Reading a nanobody interface on an LprI-like domain

An aspartate on one of the target's helices is the landmark of this site: aromatic and basic side chains of the starting nanobody gather around it. The target is a lysozyme inhibitor LprI-like N-terminal domain-containing protein, and the binder is a 124-residue nanobody (VHH). All structures here are predicted, and every effect on binding is computed from them rather than measured.

Target sequence: MKKFLSILFASTISMGALANCEIYFNDPVDVAKCYEDESYAKVTTNLKKLSEQSKEQISYNPNVLKDLTNSQKDWLTYRNSYCTTYSNYHGEKNNHSNCIVKLNNERAKQLKADIDAN

Starting nanobody: QVQLVESVGGLVQPGDSLRLSCAASGPTRGPYVVAWFRQVPGKEREFVSHIRPFYPPEYADSVEGRFTISRDSAKRTVYLQMNTLAPEDTAAYYCAAAYRPADDYFDEDNYASWGQGTLVTVSS

The two are predicted to dock like this:
């Protein structure tokens, strides 16, 4: 008697351990929002660091914190409006959330470079 | 079916400390965000603190600097350390859990599970 229907085992191979957001959610919409949260937390972390560094400039650049705050507001407005635009022209799954994550990561890198320049 | 089990509260004197705990049981994925709210009888329930992944904890202005929220993921438990307690901290304290992402976590309507509440009384 030969039983060689081992095809069922091939479907159980996971390519990796659970990622950060997959430990919380099964629903793909919830997972996507979680990765938006994760990537945006990198932005707020770097923004806070740059804000702390900027306090040393206040005596000779009194608008430095206001300028940073305004630039972040304008960037967030741009991120949201562009990712809506992106999703209107691109048909891939999760296109809006992928756009948000991409722009968050790019902003975090930009703020990191600003931190490092000081 | 997630259940939140709160520690027993207590009667304390002004200036005392008290630690509340909130243990989650049930689904393997646990809560995404856990918060504490409190309610003085006759008033609306108000936000106290929350802890969420990736971000530092948040606090209501009235408790910041005195209260500390922390999370032990291995025990699936969240703690509220309440220091320098004053009579205005007298309230029923509720832990609450969110299992889905939301636009904010200060709004009690975004929490799906609630503990039964635990009374903290700070004598006057």
């Amino acid at each position: 008697m030969k039983k060689f229907l081992s095809i069922l085992f091939a479907s159980t191979i996971s390519m990796g351990a659970l990622a950060n957001c997959e430990i919380y959610f099964n629903d793909p919409v919830d997972v996507a929002k979680c990765y938006e949260d994760e990537s945006y937390a990198k932005v707020t972390t770097n923004l806070k660091k740059l804000s702390e560094q900027s306090k040393e400039q206040i005596s000779y650049n009194p608008n430095v914190l206001k300028d940073l705050t305004n630039s972040q507001k304008d960037w967030l407005t741009y991120r949201n409006s562009y990712c809506t635009t992106y999703s209107n022209y691109h048909g891939e799954k999760n296109n809006h959330s992928n756009c948000i994550v991409k722009l968050n990561n790019e902003r975090a890198k930009q703020l990191k470079a600003d931190i490092d320049a000081n | 079916q997630v259940q939140l089990v709160e520690s027993v509260g207590g009667l304390v004197q002004p200036g005392d400390s008290l630690r509340l705990s909130c243990a989650a049981s049930g689904p393997t994925r646990g809560p995404y965000v856990v918060a504490w709210f409190r309610q003085v009888p006759g008033k609306e329930r108000e936000f106290v603190s929350h802890i969420r992944p990736f971000y530092p904890p948040e606090y209501a202005d009235s408790v910041e600097g005195r209260f500390t929220i922390s999370r032990d993921s291995a025990k699936r438990t969240v703690y509220l350390q309440m220091n320098t307690l004053a009579p205005e901290d007298t309230a029923a304290y509720y832990c609450a859990a969110a299992y889905r992402p939301a636009d904010d976590y200060f709004d009690e309507d975004n929490y799906a599970s609630w503990g039964q509440g635990t009374l903290v009384t700070v004598s006057s």

Residues are numbered sequentially along each chain, not by an antibody scheme. The landmark is target D37, in a helical stretch that also presents D30, K33, C34, E38, Y40 and A41. Nearby, target N20 to Y24 are helical too, and lead into a loop carrying F25 and N26.

In the binder's CDR1, R29 lies along target I23, Y24 and F25 and hydrogen bonds to N26 and the E22 backbone. Binder Y32 rests against target Y24, F25 and C34 and hydrogen bonds to D37. In CDR2, R52 forms a salt bridge with target D37, P53 touches Y24, F54 covers C34, D37 and E38, and Y55 reaches A41. In CDR3, R100 pairs with target D30, while P101 sits against F25, D30 and K33.

Edits are always in the binder. Each variant is compared with the parent sequence, meaning the best design so far, and replaces it only if it does better.

With F54W, the modelled interaction gets weaker. The tryptophan keeps the phenylalanine's contacts with target C34, D37 and E38 and also reaches C21, so lost contacts do not explain the result. The larger indole may fit less comfortably against the helix. Touching more of the target is not in itself an improvement, and F54 stays.

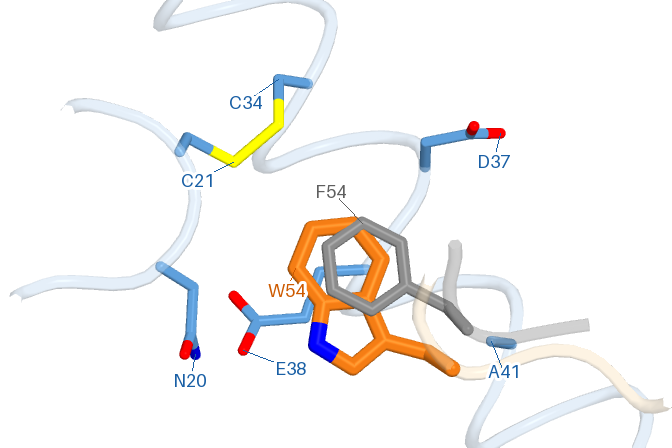
F54W beside target N20, C21, C34, D37, E38 and A41, with the old side chain in gray, the new one in orange and target residues in blue. The close-ups each come from a single predicted structure, whose polar contacts are dashed; only those that persist from model to model count as bonds in the text.

D103N/Y105S, a pair of CDR3 edits, is predicted to be deleterious. Position 103 has no stable contact with either side chain, and serine at 105 gives up the tyrosine's faint touch on target D37. Elsewhere, D37 loses its salt bridge with binder R52 and its packing with F54, and Y55 shifts its hydrogen bond from the D37 backbone to the side chain. Binder R71 gains a hydrogen bond to target Y24. The rearrangement may account for the loss, but neither edit can be singled out, and both are dropped.

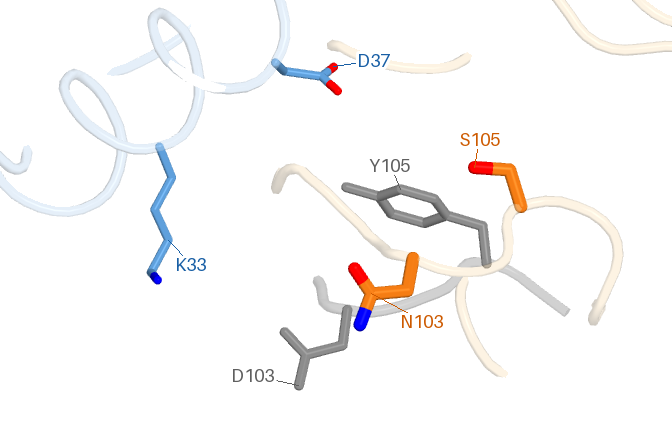
D103N/Y105S, shown with target K33 and D37.

The variant Y32W/R52E is far less likely to bind, by the model. It cannot be placed reliably on the target, so there are no new contacts to read. In the parent sequence, both edited residues engage target D37. Glutamate at 52 could set like charges against each other, and tryptophan at 32 removes a hydroxyl while adding bulk beside target Y24 and F25. Either might be responsible, and neither is kept.

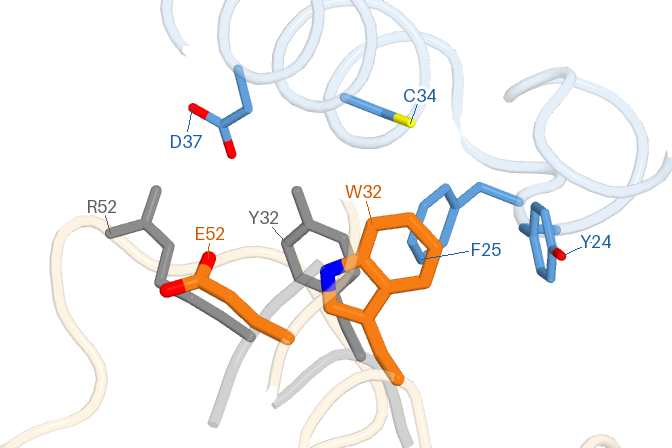
Y32W/R52E, shown with target Y24, F25, C34 and D37.

Y99E, in CDR3, is expected to enhance affinity. Tyrosine and glutamate alike only graze target F25, and binder R29 actually loses its packing on Y24 and F25 and its hydrogen bond to the E22 backbone. The contacts do not explain the gain; an indirect effect on loop shape is one possibility. Y99E enters the parent sequence, in whose model F54 also touches target C21 and the R52 salt bridge is absent.

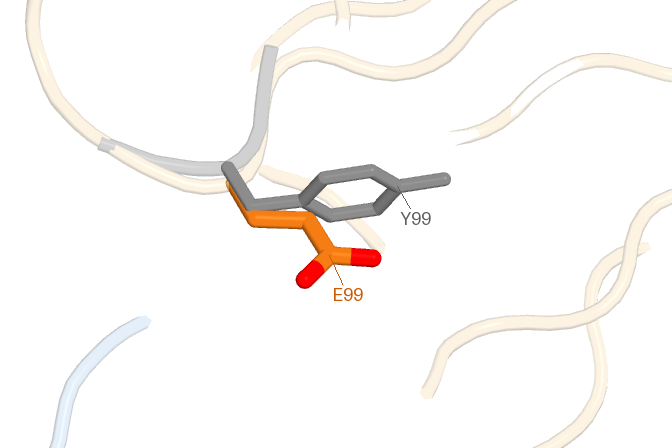
Y99E, with no target residue close enough to be drawn.

F54M makes the modelled interaction much weaker, and no dependable binding arrangement emerges. Phenylalanine lays a flat, rigid ring across target C21, C34, D37 and E38. Methionine is also hydrophobic, but it is narrow and flexible, which suggests that this patch needs a particular shape as well as a nonpolar surface. The edit is discarded.

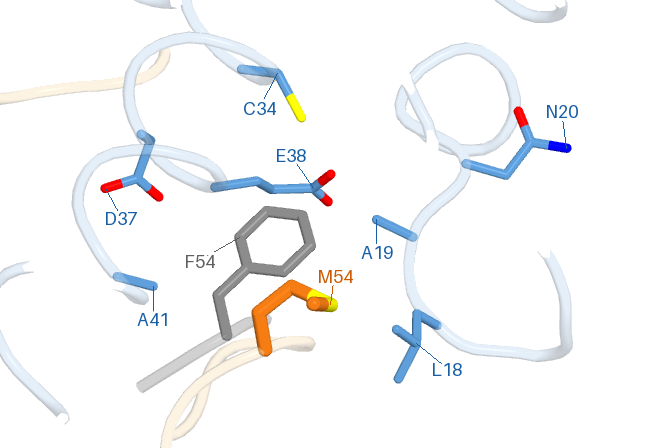
F54M, shown with target L18, A19, N20, C34, D37, E38 and A41.

For Y55T, the prediction is strongly deleterious. The tyrosine packs against target A41 and hydrogen bonds to the backbone at D37 and A41. Threonine keeps only the packing, and the return of the salt bridge between binder R52 and target D37 does not compensate. The short side chain probably covers too little of the helix, although this variant cannot separate the loss of the ring from the loss of the hydrogen bonds. The parent sequence is unchanged.

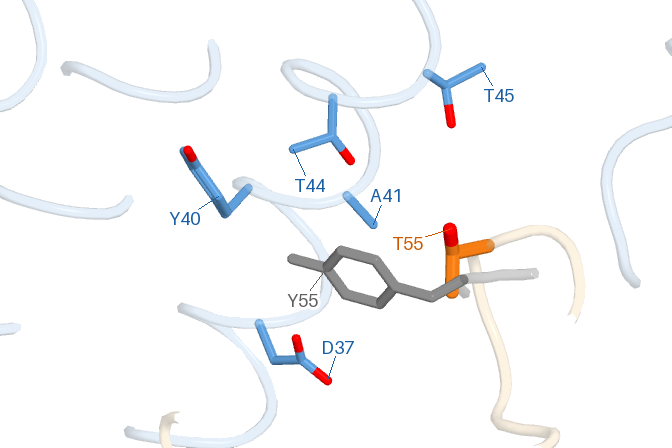
Y55T, shown with target D37, Y40, A41, T44 and T45.

F54Y is expected to reduce affinity. Adding just a hydroxyl leaves the ring against target E38 alone, without its contacts to C21, C34 and D37. Binder R52 and Y55 gain polar contacts with D37, but these do not make up the difference. A likely reading is that the hydroxyl is hard to accommodate and displaces the ring from the cysteines, so phenylalanine is retained.

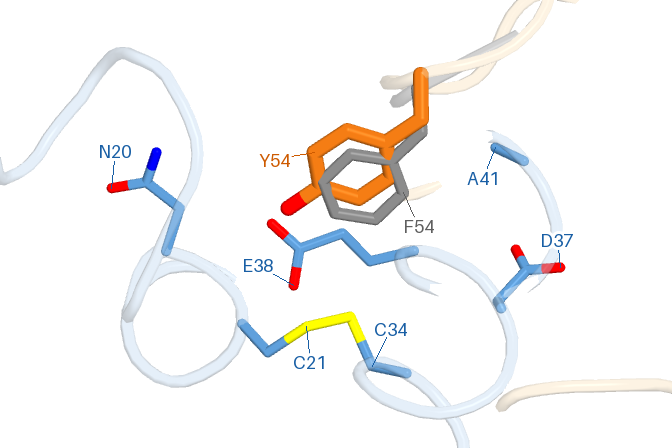
F54Y, shown with target N20, C21, C34, D37, E38 and A41.

With F54N, the nanobody is much less likely to bind, by the model, which finds no trustworthy placement for it. Asparagine is small and polar, and presumably cannot replace the ring over target C21 and C34. It is not adopted. The pattern at position 54 suggests that aromatic character holds the complex in place, since tryptophan and tyrosine cost less than methionine and asparagine, while phenylalanine has the best fit.

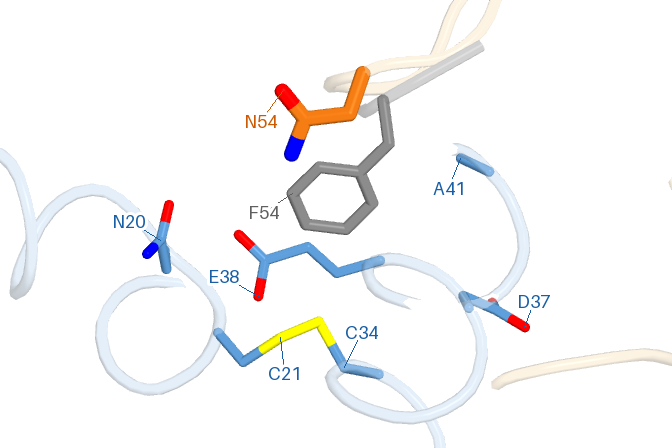
F54N, with the variant laid onto the earlier design's pose, shown with target N20, C21, C34, D37, E38 and A41.

Y55I is predicted to be highly deleterious. Like threonine, isoleucine touches target A41 but loses the tyrosine's backbone hydrogen bonds. Binder R29 gains hydrogen bonds to target N26 and the E22 backbone, and R52 pairs with D37, without rescuing the design. Both replacements are short and branched close to the backbone, so making such a side chain more hydrophobic seems insufficient. This edit is also set aside.

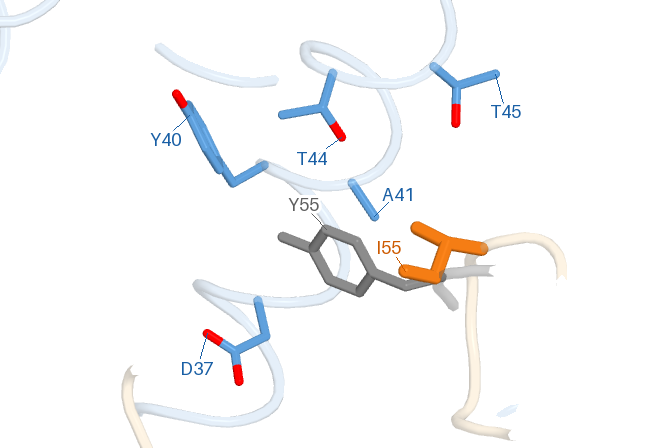
Y55I, shown with target D37, Y40, A41, T44 and T45.

R100P is expected to reduce affinity sharply, and the predicted complex becomes unreliable. Arginine supplies the salt bridge to target D30. Proline removes that charge and also restricts the backbone immediately before binder P101. The damage could come from the missing ion pair, a distorted CDR3 or both, and R100 remains.

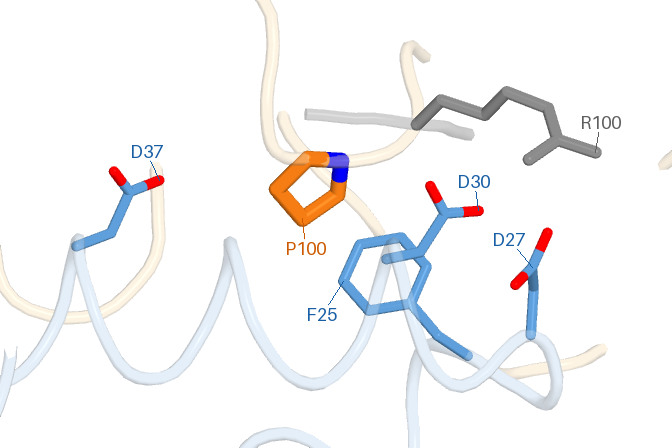
R100P, with the variant laid onto the earlier design's pose, shown with target F25, D27, D30 and D37.

With Y55F, the modelled interaction gets stronger. The hydrogen bonds to the target backbone disappear, and the ring now packs against D37 and Y40 as well as A41. The salt bridge from binder R52 to target D37 returns, but it also does so with threonine and isoleucine, so it is unlikely to be the main cause. Comparing these side chains suggests that the ring is what matters: the hydroxyl is dispensable, and without it the ring may settle better along the helix. Y55F joins Y99E in the parent sequence.

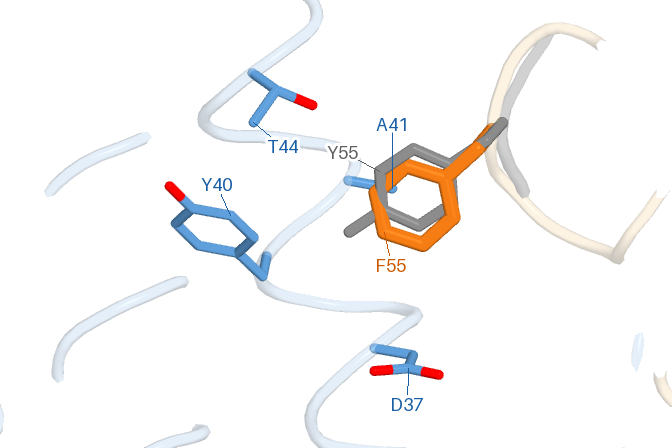
Y55F, shown with target D37, Y40, A41 and T44.

D103K is predicted to be neutral. Neither aspartate nor lysine makes a lasting contact with the target. Although the site is rich in acidic residues, reversing a charge that does not reach them appears to achieve little. The parent sequence keeps D103.

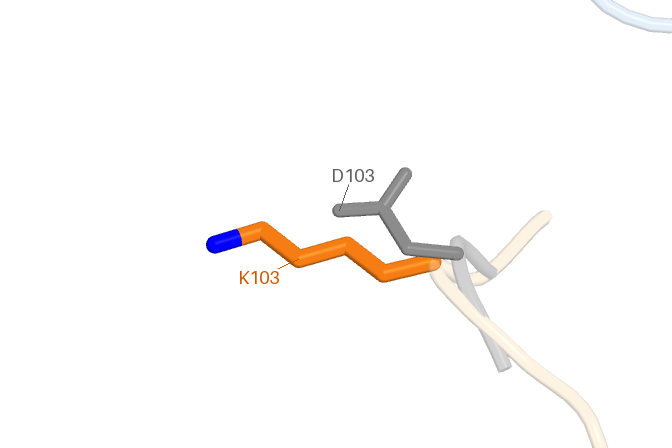
D103K, with no target residue close enough to be drawn.

Y32L/F54Y leaves the nanobody far less likely to bind, by the model, with no well-supported position on the target. Leucine at 32 lacks both the ring that meets target Y24, F25 and C34 and the hydroxyl that can bond to D37. F54Y alone has a milder predicted cost, so Y32L probably adds to the harm. That comparison involves an earlier parent sequence, however, and Y32L is not tested alone. Both edits are rejected.

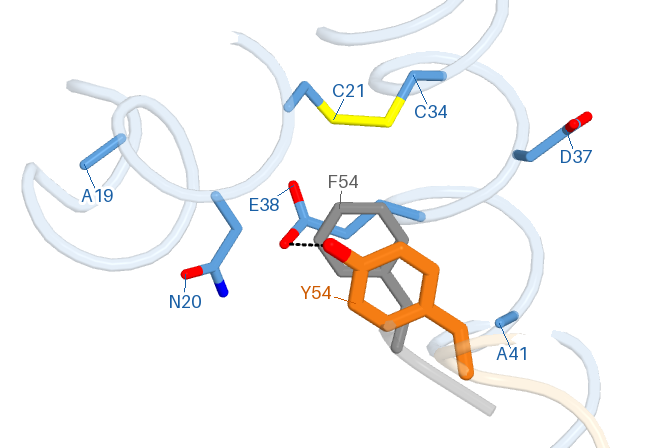
The F54Y edit of this variant, shown with target A19, N20, C21, C34, D37, E38 and A41.

R100P, now made in the parent sequence containing F55, is strongly deleterious in the prediction. Again the link to target D30 is removed, and again no credible complex forms. The improvement in CDR2 apparently cannot offset this change in CDR3, so arginine stays.

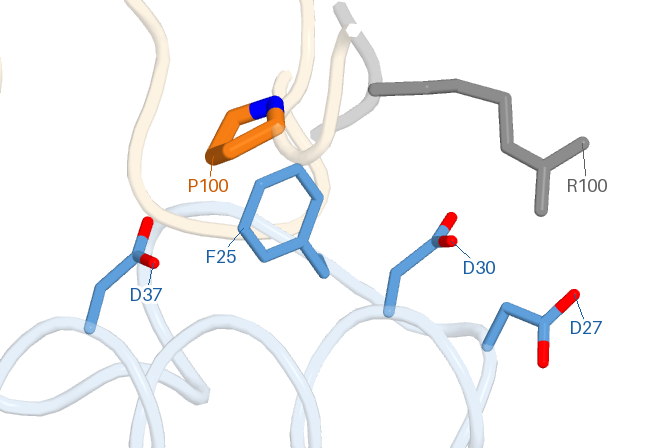
R100P in the F55 background, laid onto the earlier design's pose, shown with target F25, D27, D30 and D37.

G30P/D107T is predicted to be beneficial. In CDR1, glycine scarcely reaches target I23 and Y24, whereas proline packs against both. Its ring offers nonpolar surface to these hydrophobic neighbours and may also steady the loop. Position 107 has no persistent contact before or after, and the salt bridge between binder R52 and target D37 is lost. The proline is the more visible explanation, but no variant separates the edits. Both are carried forward.

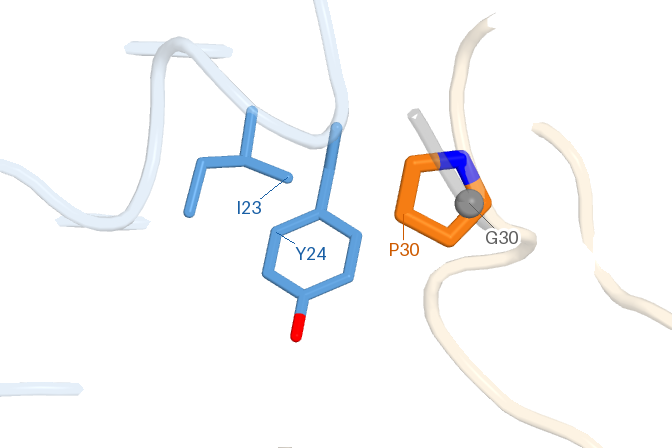
G30P, shown with target I23 and Y24.

After P101A, the modelled interaction is essentially unchanged. Alanine preserves the proline's contacts with target F25, D30 and K33 and adds a hydrogen bond to D30 through the backbone NH that proline lacks. Binder R100 also packs against D30, and R52 pairs with D37 again. These additions bring no net gain, perhaps because the loop loses some rigidity. P101 is retained.

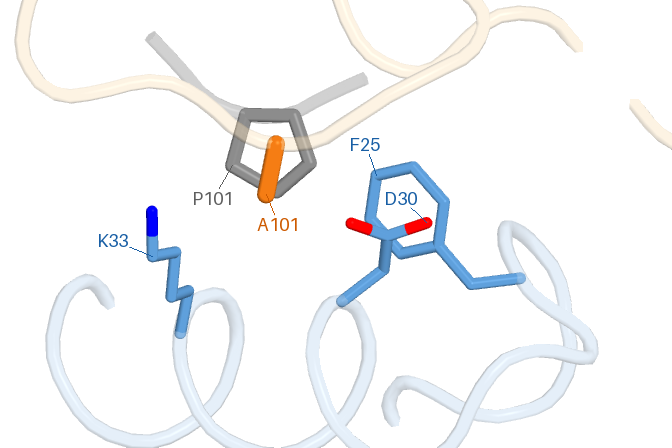
P101A, shown with target F25, D30 and K33.

The best design is therefore G30P/Y55F/Y99E/D107T. Its interface is predicted with confidence, and by the model it is far more likely to bind than the starting nanobody.

Final sequence: QVQLVESVGGLVQPGDSLRLSCAASGPTRPPYVVAWFRQVPGKEREFVSHIRPFFPPEYADSVEGRFTISRDSAKRTVYLQMNTLAPEDTAAYYCAAAERPADDYFTEDNYASWGQGTLVTVSS

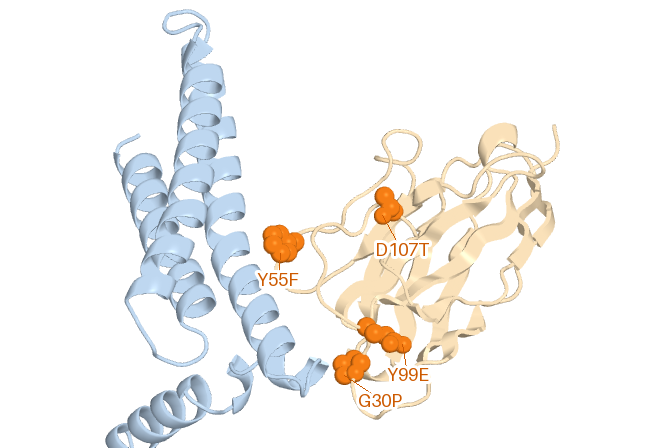
The whole final complex, with the target in pale blue, the binder in pale orange and side chains that differ from the start as orange spheres.

For this target, the predictions favor aromatic rings against the helix that carries D37. Binder position 54 does best with phenylalanine, lying over target N20, C21, C34, D37 and E38. Position 55 also favors phenylalanine, against target D37, Y40 and A41. Binder Y32 links target Y24 and F25 to that helix and is worth keeping, although it is only changed alongside other edits. Arginine at 100 is favored opposite target D30, with a compact proline or alanine at 101. Binder R29, P30 and P53 cover the area around target Y24. The best design also carries E99, whose predicted benefit is unexplained, and T107, which is supported only together with P30.

The predictions argue against larger, more polar or non-aromatic side chains at 54, short branched ones at 55, and proline at 100. They also caution against chasing individual polar contacts: the salt bridge from binder R52 to target D37 comes and goes without tracking the outcome, whereas well-fitted rings at 54 and 55 matter consistently.